# Changing a minibinder against HybF, residue by residue

The target is hydrogenase maturation factor HybF from Salmonella typhimurium.

Target sequence: MHELSLCQSAVEIIQQQAEQHGVARVTGVWLEIGALSCVEERAVRFSFDIACQGTLAQGCELHIDYRPAQAWCWDCSQVVEILRHDAQCPHCHGDRLRVDTGDSLKVKSIEVE

Starting binder sequence: SNHRANRAAAEAIREAKELFRQVVKILKNPEGASEEERERVRRKLRRIKRRVERKLRRGDYASEAQREYYEEMVDGIEYMIRQL

Predicted structure:
């Protein structure tokens, strides 16, 4: 699923929840983006802002948190967390890592009035 | 004037939102969009981008916040073009 589609879907869900719960306005949104994602932060902020136009989340404060990726270390046979594609294993400093995930975008939380 | 600059920004945002919908539609169903349709959307995005870039070069914006928003628009439009 492409990050632009995820932004649109997230705002649609937020709008539906806000309407169902009688929320007057969504004032803050926390997105979680995989640390290994190749998306440009400014483009995500623009896309989210565009998706928010005409919704209860219009003009909200957008917060982006980067989530560490999980990787298998072949040298010490364990799952480790990494923040970059060129990272070394934090335990053994080996560089033979197989990255399993790290490129998703999720709504972590929202703030409302 | 700030009034004219604010109207121009609102128009660019409306155009970008319409094209954003088209981009998302294509990305959700890539098999349903021809290369010709993708290139047509890219051309429209490039036209908006060039218009916003001219405003940035000429200082044609109402505030520092509007200038920053135009920069974000350019980056967002470039990102959308790359995804198509």
């Amino acid at each position: 699923m492409h990050e632009l589609s995820l932004c649109q879907s997230a705002v649609e869900i937020i709008q539906q929840q806000a309407e169902q719960h009688g929320v007057a306005r969504v004032t803050g949104v926390w997105l979680e983006i995989g640390a290994l994602s190749c998306v440009e932060e400014r483009a995500v902020r623009f896309s989210f802002d565009i998706a928010c136009q005409g919704t209860l989340a219009q003009g909200c404060e957008l917060h982006i948190d980067y989530r560490p990726a999980q990787a298998w270390c072949w040298d010490c046979s364990q799952v480790v967390e990494i923040l970059r594609h060129d990272a070394q294993c934090p335990h053994c400093h080996g560089d033979r890592l197989r990255v399993d995930t790290g490129d998703s975008l999720k709504v972590k939380s929202i703030e409302v009035e | 004037s700030n009034h004219r600059a604010n109207r121009a920004a609102a128009e660019a945002i409306r155009e970008a939102k319409e094209l954003f919908r088209q981009v998302v539609k294509i990305l959700k169903n890539p098999e349903g969009a021809s290369e010709e349709e993708r290139e047509r959307v890219r051309r429209k995005l490039r036209r908006i981008k060039r218009r916003v870039e001219r405003k940035l070069r000429r200082g044609d914006y109402a505030s520092e916040a509007q200038r920053e928003y135009y920069e974000e628009m350019v980056d967002g439009i470039e990102y959308m073009i790359r995804q198509l």

All structures and binding effects here are computed rather than measured, so they may be mistaken.

## A16L

The first change is A16L, in binder helix 1, where alanine only grazes target F46 and I50. The predicted outcome for binding is an improvement. Leucine rests against both residues, probably filling a hydrophobic gap that alanine leaves open. This candidate becomes the parent sequence.

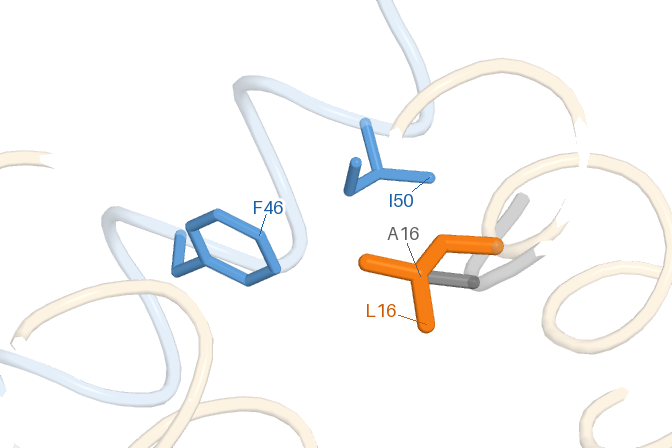
A16L beside target F46 and I50, with the old side chain gray, the new one orange and target residues blue. These views use one predicted model apiece and draw its polar contacts as dashes; the discussion ignores those that don't recur across predictions.

## K28L

Binder K28, on helix 1, lies against target S5. K28L is predicted to weaken binding, so it is dropped. Leucine still reaches S5, but this polar spot may suit lysine better.

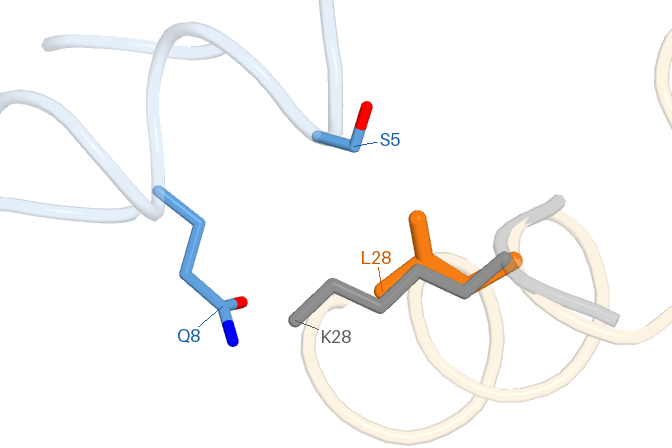
K28L near target S5 and Q8.

## K17Y

Binder K17, also on helix 1, touches target I50 and hydrogen-bonds to the backbone of A51 and Q53. The K17Y candidate is expected to bind less strongly than the parent sequence. Tyrosine contacts target I50 and Q53 without those hydrogen bonds, which is the likely cost. Lysine stays.

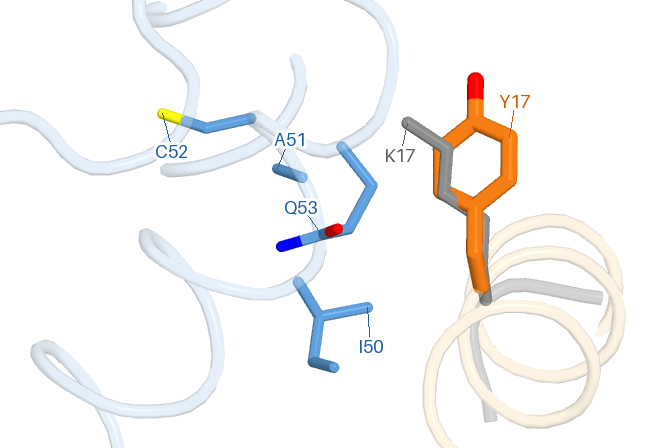
K17Y with target I50, A51, C52 and Q53.

## K17V+L27Y

This pair replaces the same lysine along with binder L27, which meets target H2 and L4 from helix 1. The computed consequence is a loss of binding, and neither change is kept.

Valine touches target I50 and Q53 but cannot hydrogen-bond through its side chain, while tyrosine lies against target M1, H2 and S5. The salt bridge from binder R82 to target E40 goes, as does the hydrogen bond from binder Q83 to target H2. Either change could be responsible.

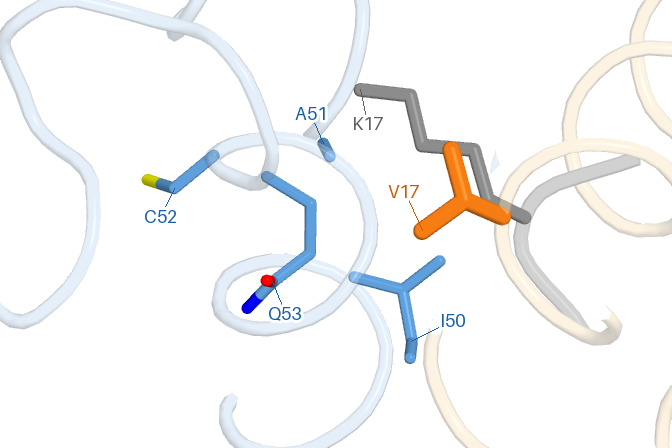
K17V with target I50, A51, C52 and Q53.

## Y79D

Y79D removes a helix 3 ring that sits against target L4, E40 and A43. The predicted outcome is a decline, so tyrosine stays. Aspartate finds no lasting contact, and binder D75 and R82 lose their salt bridges to target R42 and E40. Lost packing and a negative charge near target E40 probably both hurt.

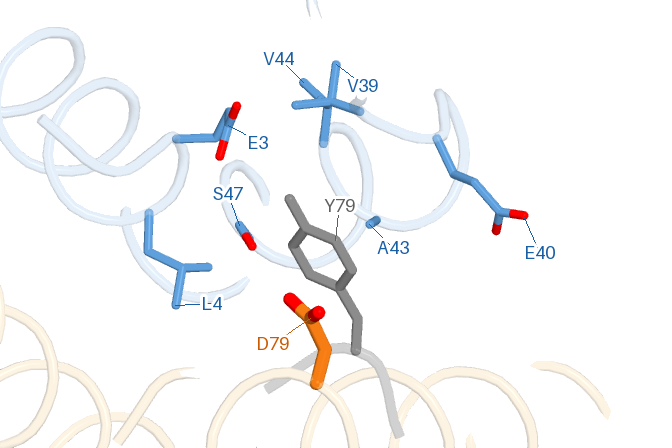
Y79D among target residues including L4, E40 and A43.

## L16Q

Binder L16 covers target F46 and I50. L16Q greatly weakens predicted binding and is rejected. The candidate cannot be placed reliably on the target, so its contacts are unknown, but a polar amide plausibly suits this hydrophobic patch poorly.

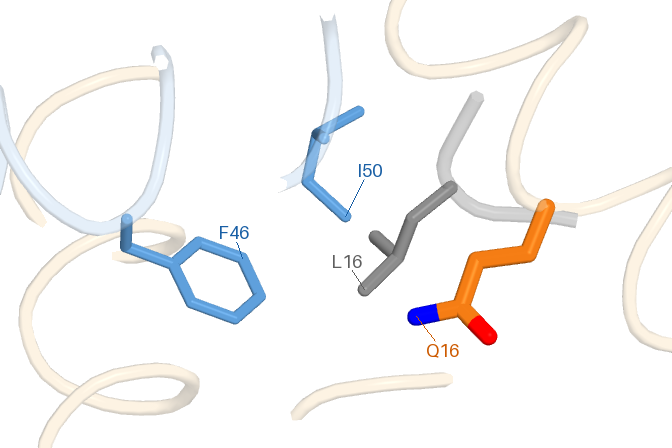
L16Q overlaid on the parent sequence's pose, beside target F46 and I50.

## E72L

Binder E72, on helix 3, only brushes target R42 and F46. The E72L candidate is predicted to bind far more strongly and becomes the parent sequence. Leucine settles against target R42, R45 and F46, and binder M80 now reaches F46 too. A nonpolar side chain may fit better against the ring and the arginines' carbon stems.

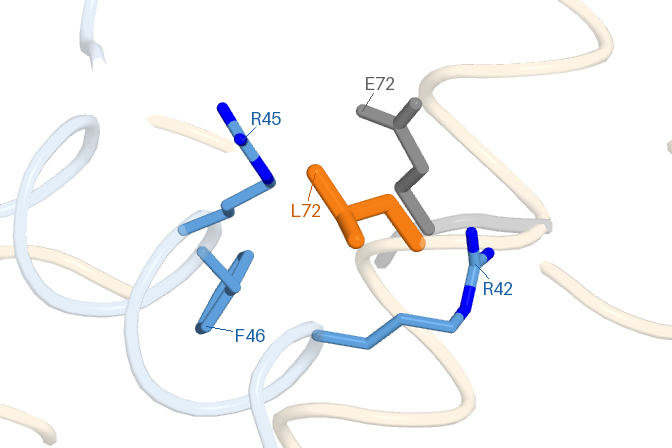
E72L with target R42, R45 and F46.

## Y79T

Binder Y79 now contacts target H2, L4, E40 and A43 and hydrogen-bonds to E3. Y79T brings a large loss in modelled binding and is discarded. Threonine scarcely reaches target A43, and binder R82 loses its salt bridge. Since threonine is neutral, charge alone seems unable to explain this position's sensitivity.

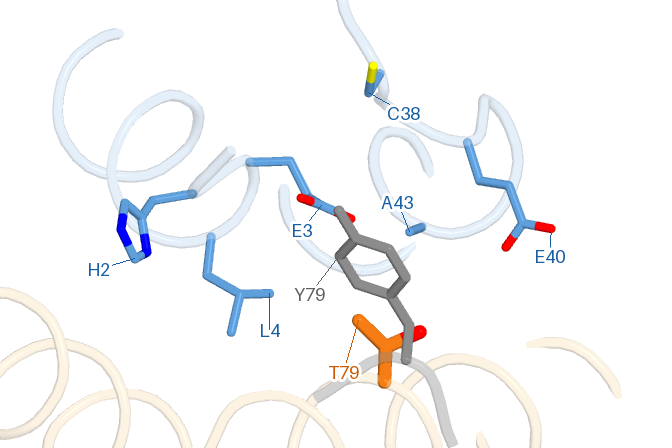
Y79T with target H2, E3, L4, E40 and A43.

## D75E

D75E lengthens the helix 3 acid that pairs with target R42. The predicted outcome is essentially no change, and aspartate stays. Glutamate keeps the salt bridge and adds packing against R42, suggesting that either length can supply the charge.

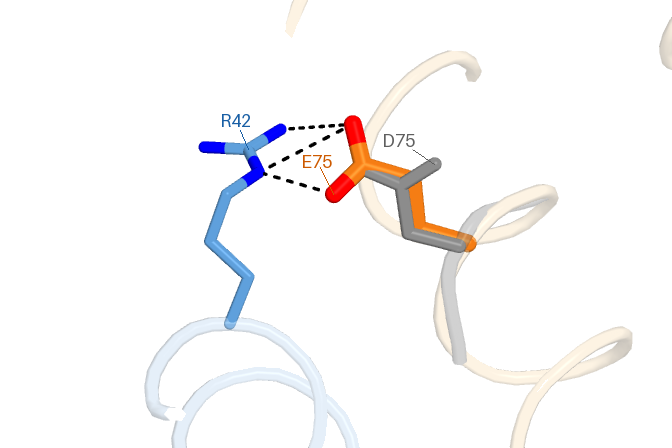
D75E beside target R42.

## M73F+Y79Q

On binder helix 3, M73 touches target F46, while Y79 spans the patch around target L4 and A43. M73F+Y79Q is predicted to weaken binding sharply and is dropped. No dependable bound arrangement emerges. Losing the tyrosine is a likely cause, given the single changes there, though M73F may contribute.

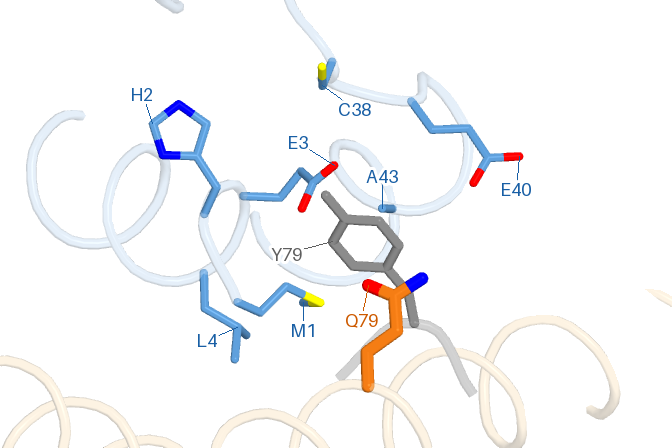
Y79Q with target residues including E3, L4, E40 and A43.

## L27F+M73I

Binder L27 contacts target H2 and L4, and binder M73 contacts target F46. The L27F+M73I candidate is expected to bind about as strongly as the parent sequence, which stays. Phenylalanine meets target M1 and L4, and isoleucine keeps the F46 contact. Both sites appear to tolerate these hydrophobic swaps, at least together.

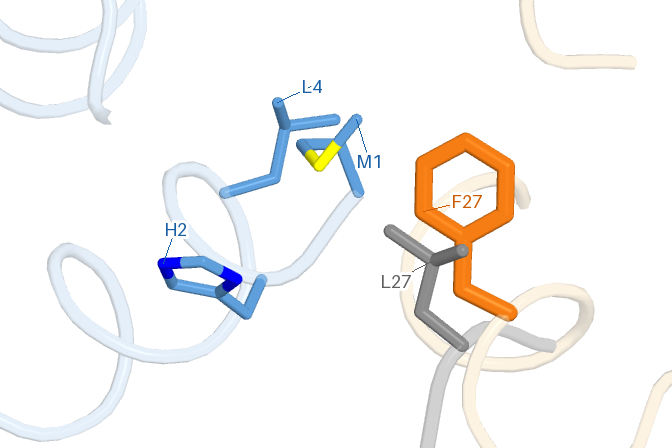
L27F near target M1, H2 and L4.

## Y69K+Y79E

Two helix 3 tyrosines change here: Y69, which hydrogen-bonds to target D49, and Y79, which does so to target E3. The computed consequence is a large loss, and the pair is rejected.

Lysine forms a salt bridge with target D49, but glutamate retains only target A43, and binder R82 parts from target E40. The shrunken contact at position 79 is the likelier cause, although this candidate cannot separate the two.

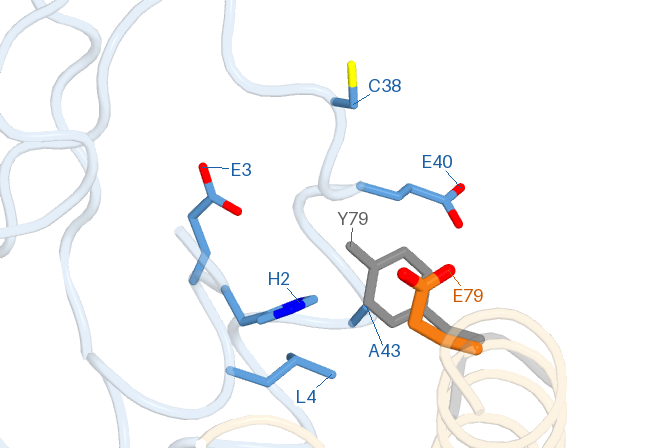
Y79E with target H2, E3, L4, E40 and A43.

## M80V

M80V shortens a helix 3 side chain that reaches target F46. The predicted outcome is a decline, so methionine stays. Valine touches target M1 instead, binder I77 picks up target F46, and binder L27 trades target H2 and L4 for M1. Methionine's reach may help seat both helices.

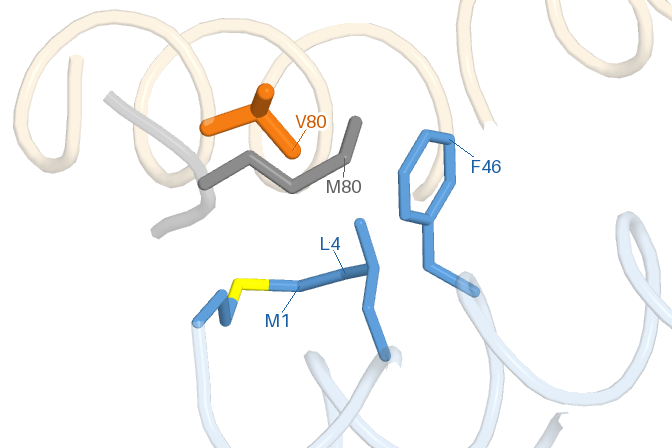
M80V with target M1, L4 and F46.

## E71Y

Binder E71, on helix 3, makes only glancing contact with target R42. E71Y leaves predicted binding roughly as is and is not kept. Tyrosine hardly engages R42 either, so the position is probably peripheral.

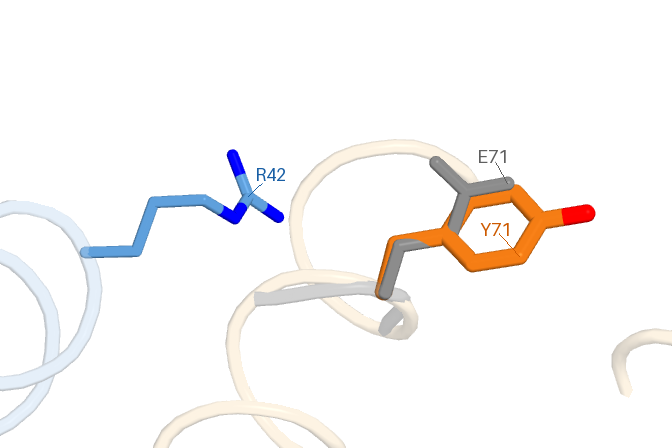
E71Y near target R42.

## L16V+R21L

On binder helix 1, L16 now rests on target F46, while R21 only skims target Q8. The L16V+R21L candidate is predicted to bind more strongly and becomes the parent sequence. Valine contacts target F46 and I50, leucine lies against target Q8, and binder M80 gains target L4. A closer fit along helix 1 could explain this, but neither change can be credited alone.

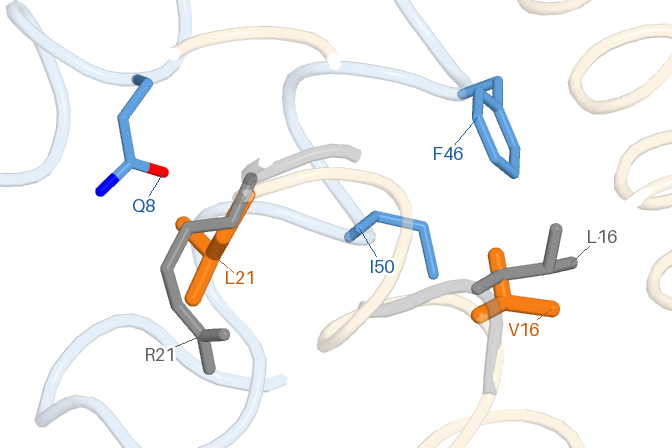
L16V+R21L with target Q8, F46 and I50.

## L72E

Binder L72 lies against target R42 and F46, and L72E restores the starting residue. This makes little difference to computed binding, and leucine stays. Glutamate only grazes target F46, and binder R82 loses its salt bridge. The contacts do not explain why undoing a large gain costs so little; leucine's value may depend on the surrounding sequence.

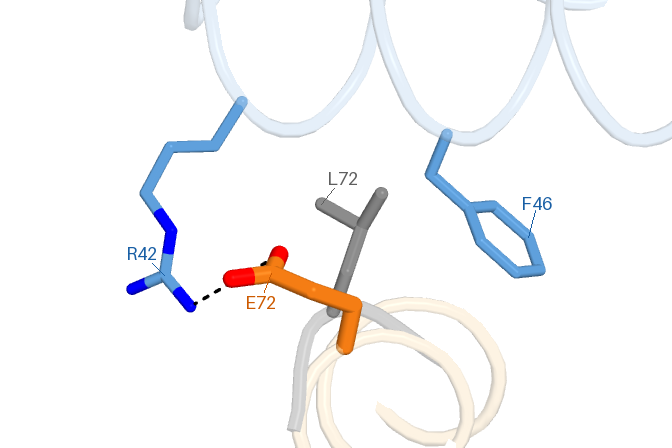
L72E beside target R42 and F46.

## L72E+D75E

L72E+D75E changes two binder neighbours of target R42: the leucine that also covers target F46, and the salt-bridging aspartate. The predicted outcome is no real change, so the parent sequence stands. Binder E72 is almost clear of target F46, while E75 holds the salt bridge, in line with each single change.

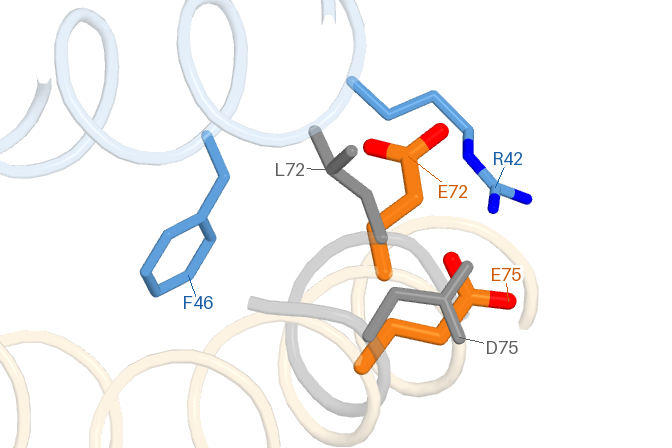
L72E+D75E with target R42 and F46.

## V23I+Y79E

Binder V23, on helix 1, scarcely meets target L4, whereas Y79 contacts target E3, L4 and A43. V23I+Y79E weakens modelled binding and is dropped. Isoleucine remains marginal. Glutamate touches target V39 and A43, but the hydrogen bond to target E3 and the salt bridge from binder R82 disappear, which again points toward position 79.

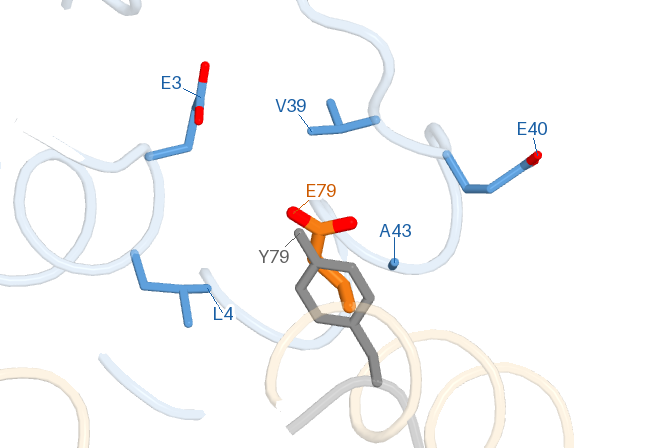
Y79E with target E3, L4, V39, E40 and A43.

## L72M+G76F

On binder helix 3, L72 contacts target R42 and F46, while G76 just brushes F46. The L72M+G76F candidate is expected to bind about as well as the parent sequence, which is retained. Methionine keeps only target F46, and phenylalanine reaches target L4, F46, S47 and I50. However, binder V16 loses target F46 and binder F20 loses target S47, so the new ring may largely replace existing packing.

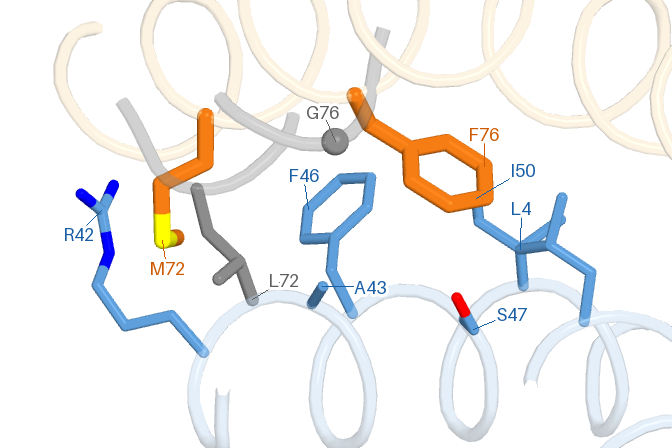
L72M+G76F with target L4, R42, F46, S47 and I50.

## What the predictions favor against HybF

The best design overall is the L16V+R21L candidate. It differs from the start by A16V+R21L+E72L and is predicted to bind far more strongly.

Final binder sequence: SNHRANRAAAEAIREVKELFLQVVKILKNPEGASEEERERVRRKLRRIKRRVERKLRRGDYASEAQREYYELMVDGIEYMIRQL

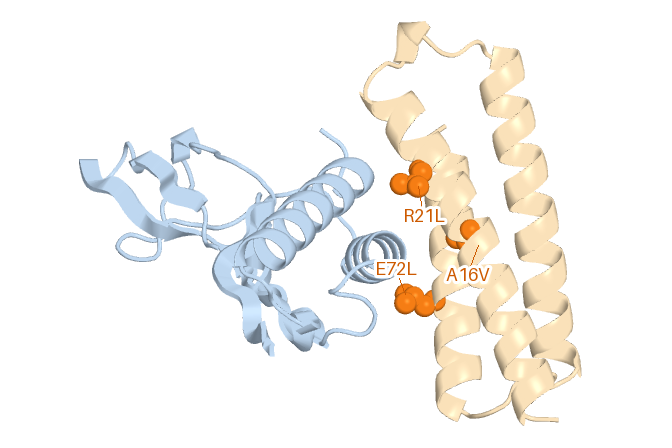
The final complex, with the target pale blue, the binder pale orange and the side chains of A16V+R21L+E72L as orange spheres.

The predictions favor hydrophobic cover over target L4, F46 and I50 from binder helices 1 and 3. That means leucine or valine at binder position 16 and a long methionine at 80, alongside F20, V24 and a nonpolar residue at 27. Binder L21 is favored in combination with V16. Leucine at 72 helps greatly in one background but appears dispensable in the final one.

Around this core, the favored binder keeps Y79 against target E3, L4 and A43, and K17 hydrogen-bonded to the target backbone. It also has lysine at 28, either acid at 75 facing target R42, and R82 paired with target E40.

The changes to avoid are glutamine at binder position 16, leucine at 28, valine at 80, loss of the K17 hydrogen bonds and, most consistently, a smaller polar or acidic residue in place of Y79.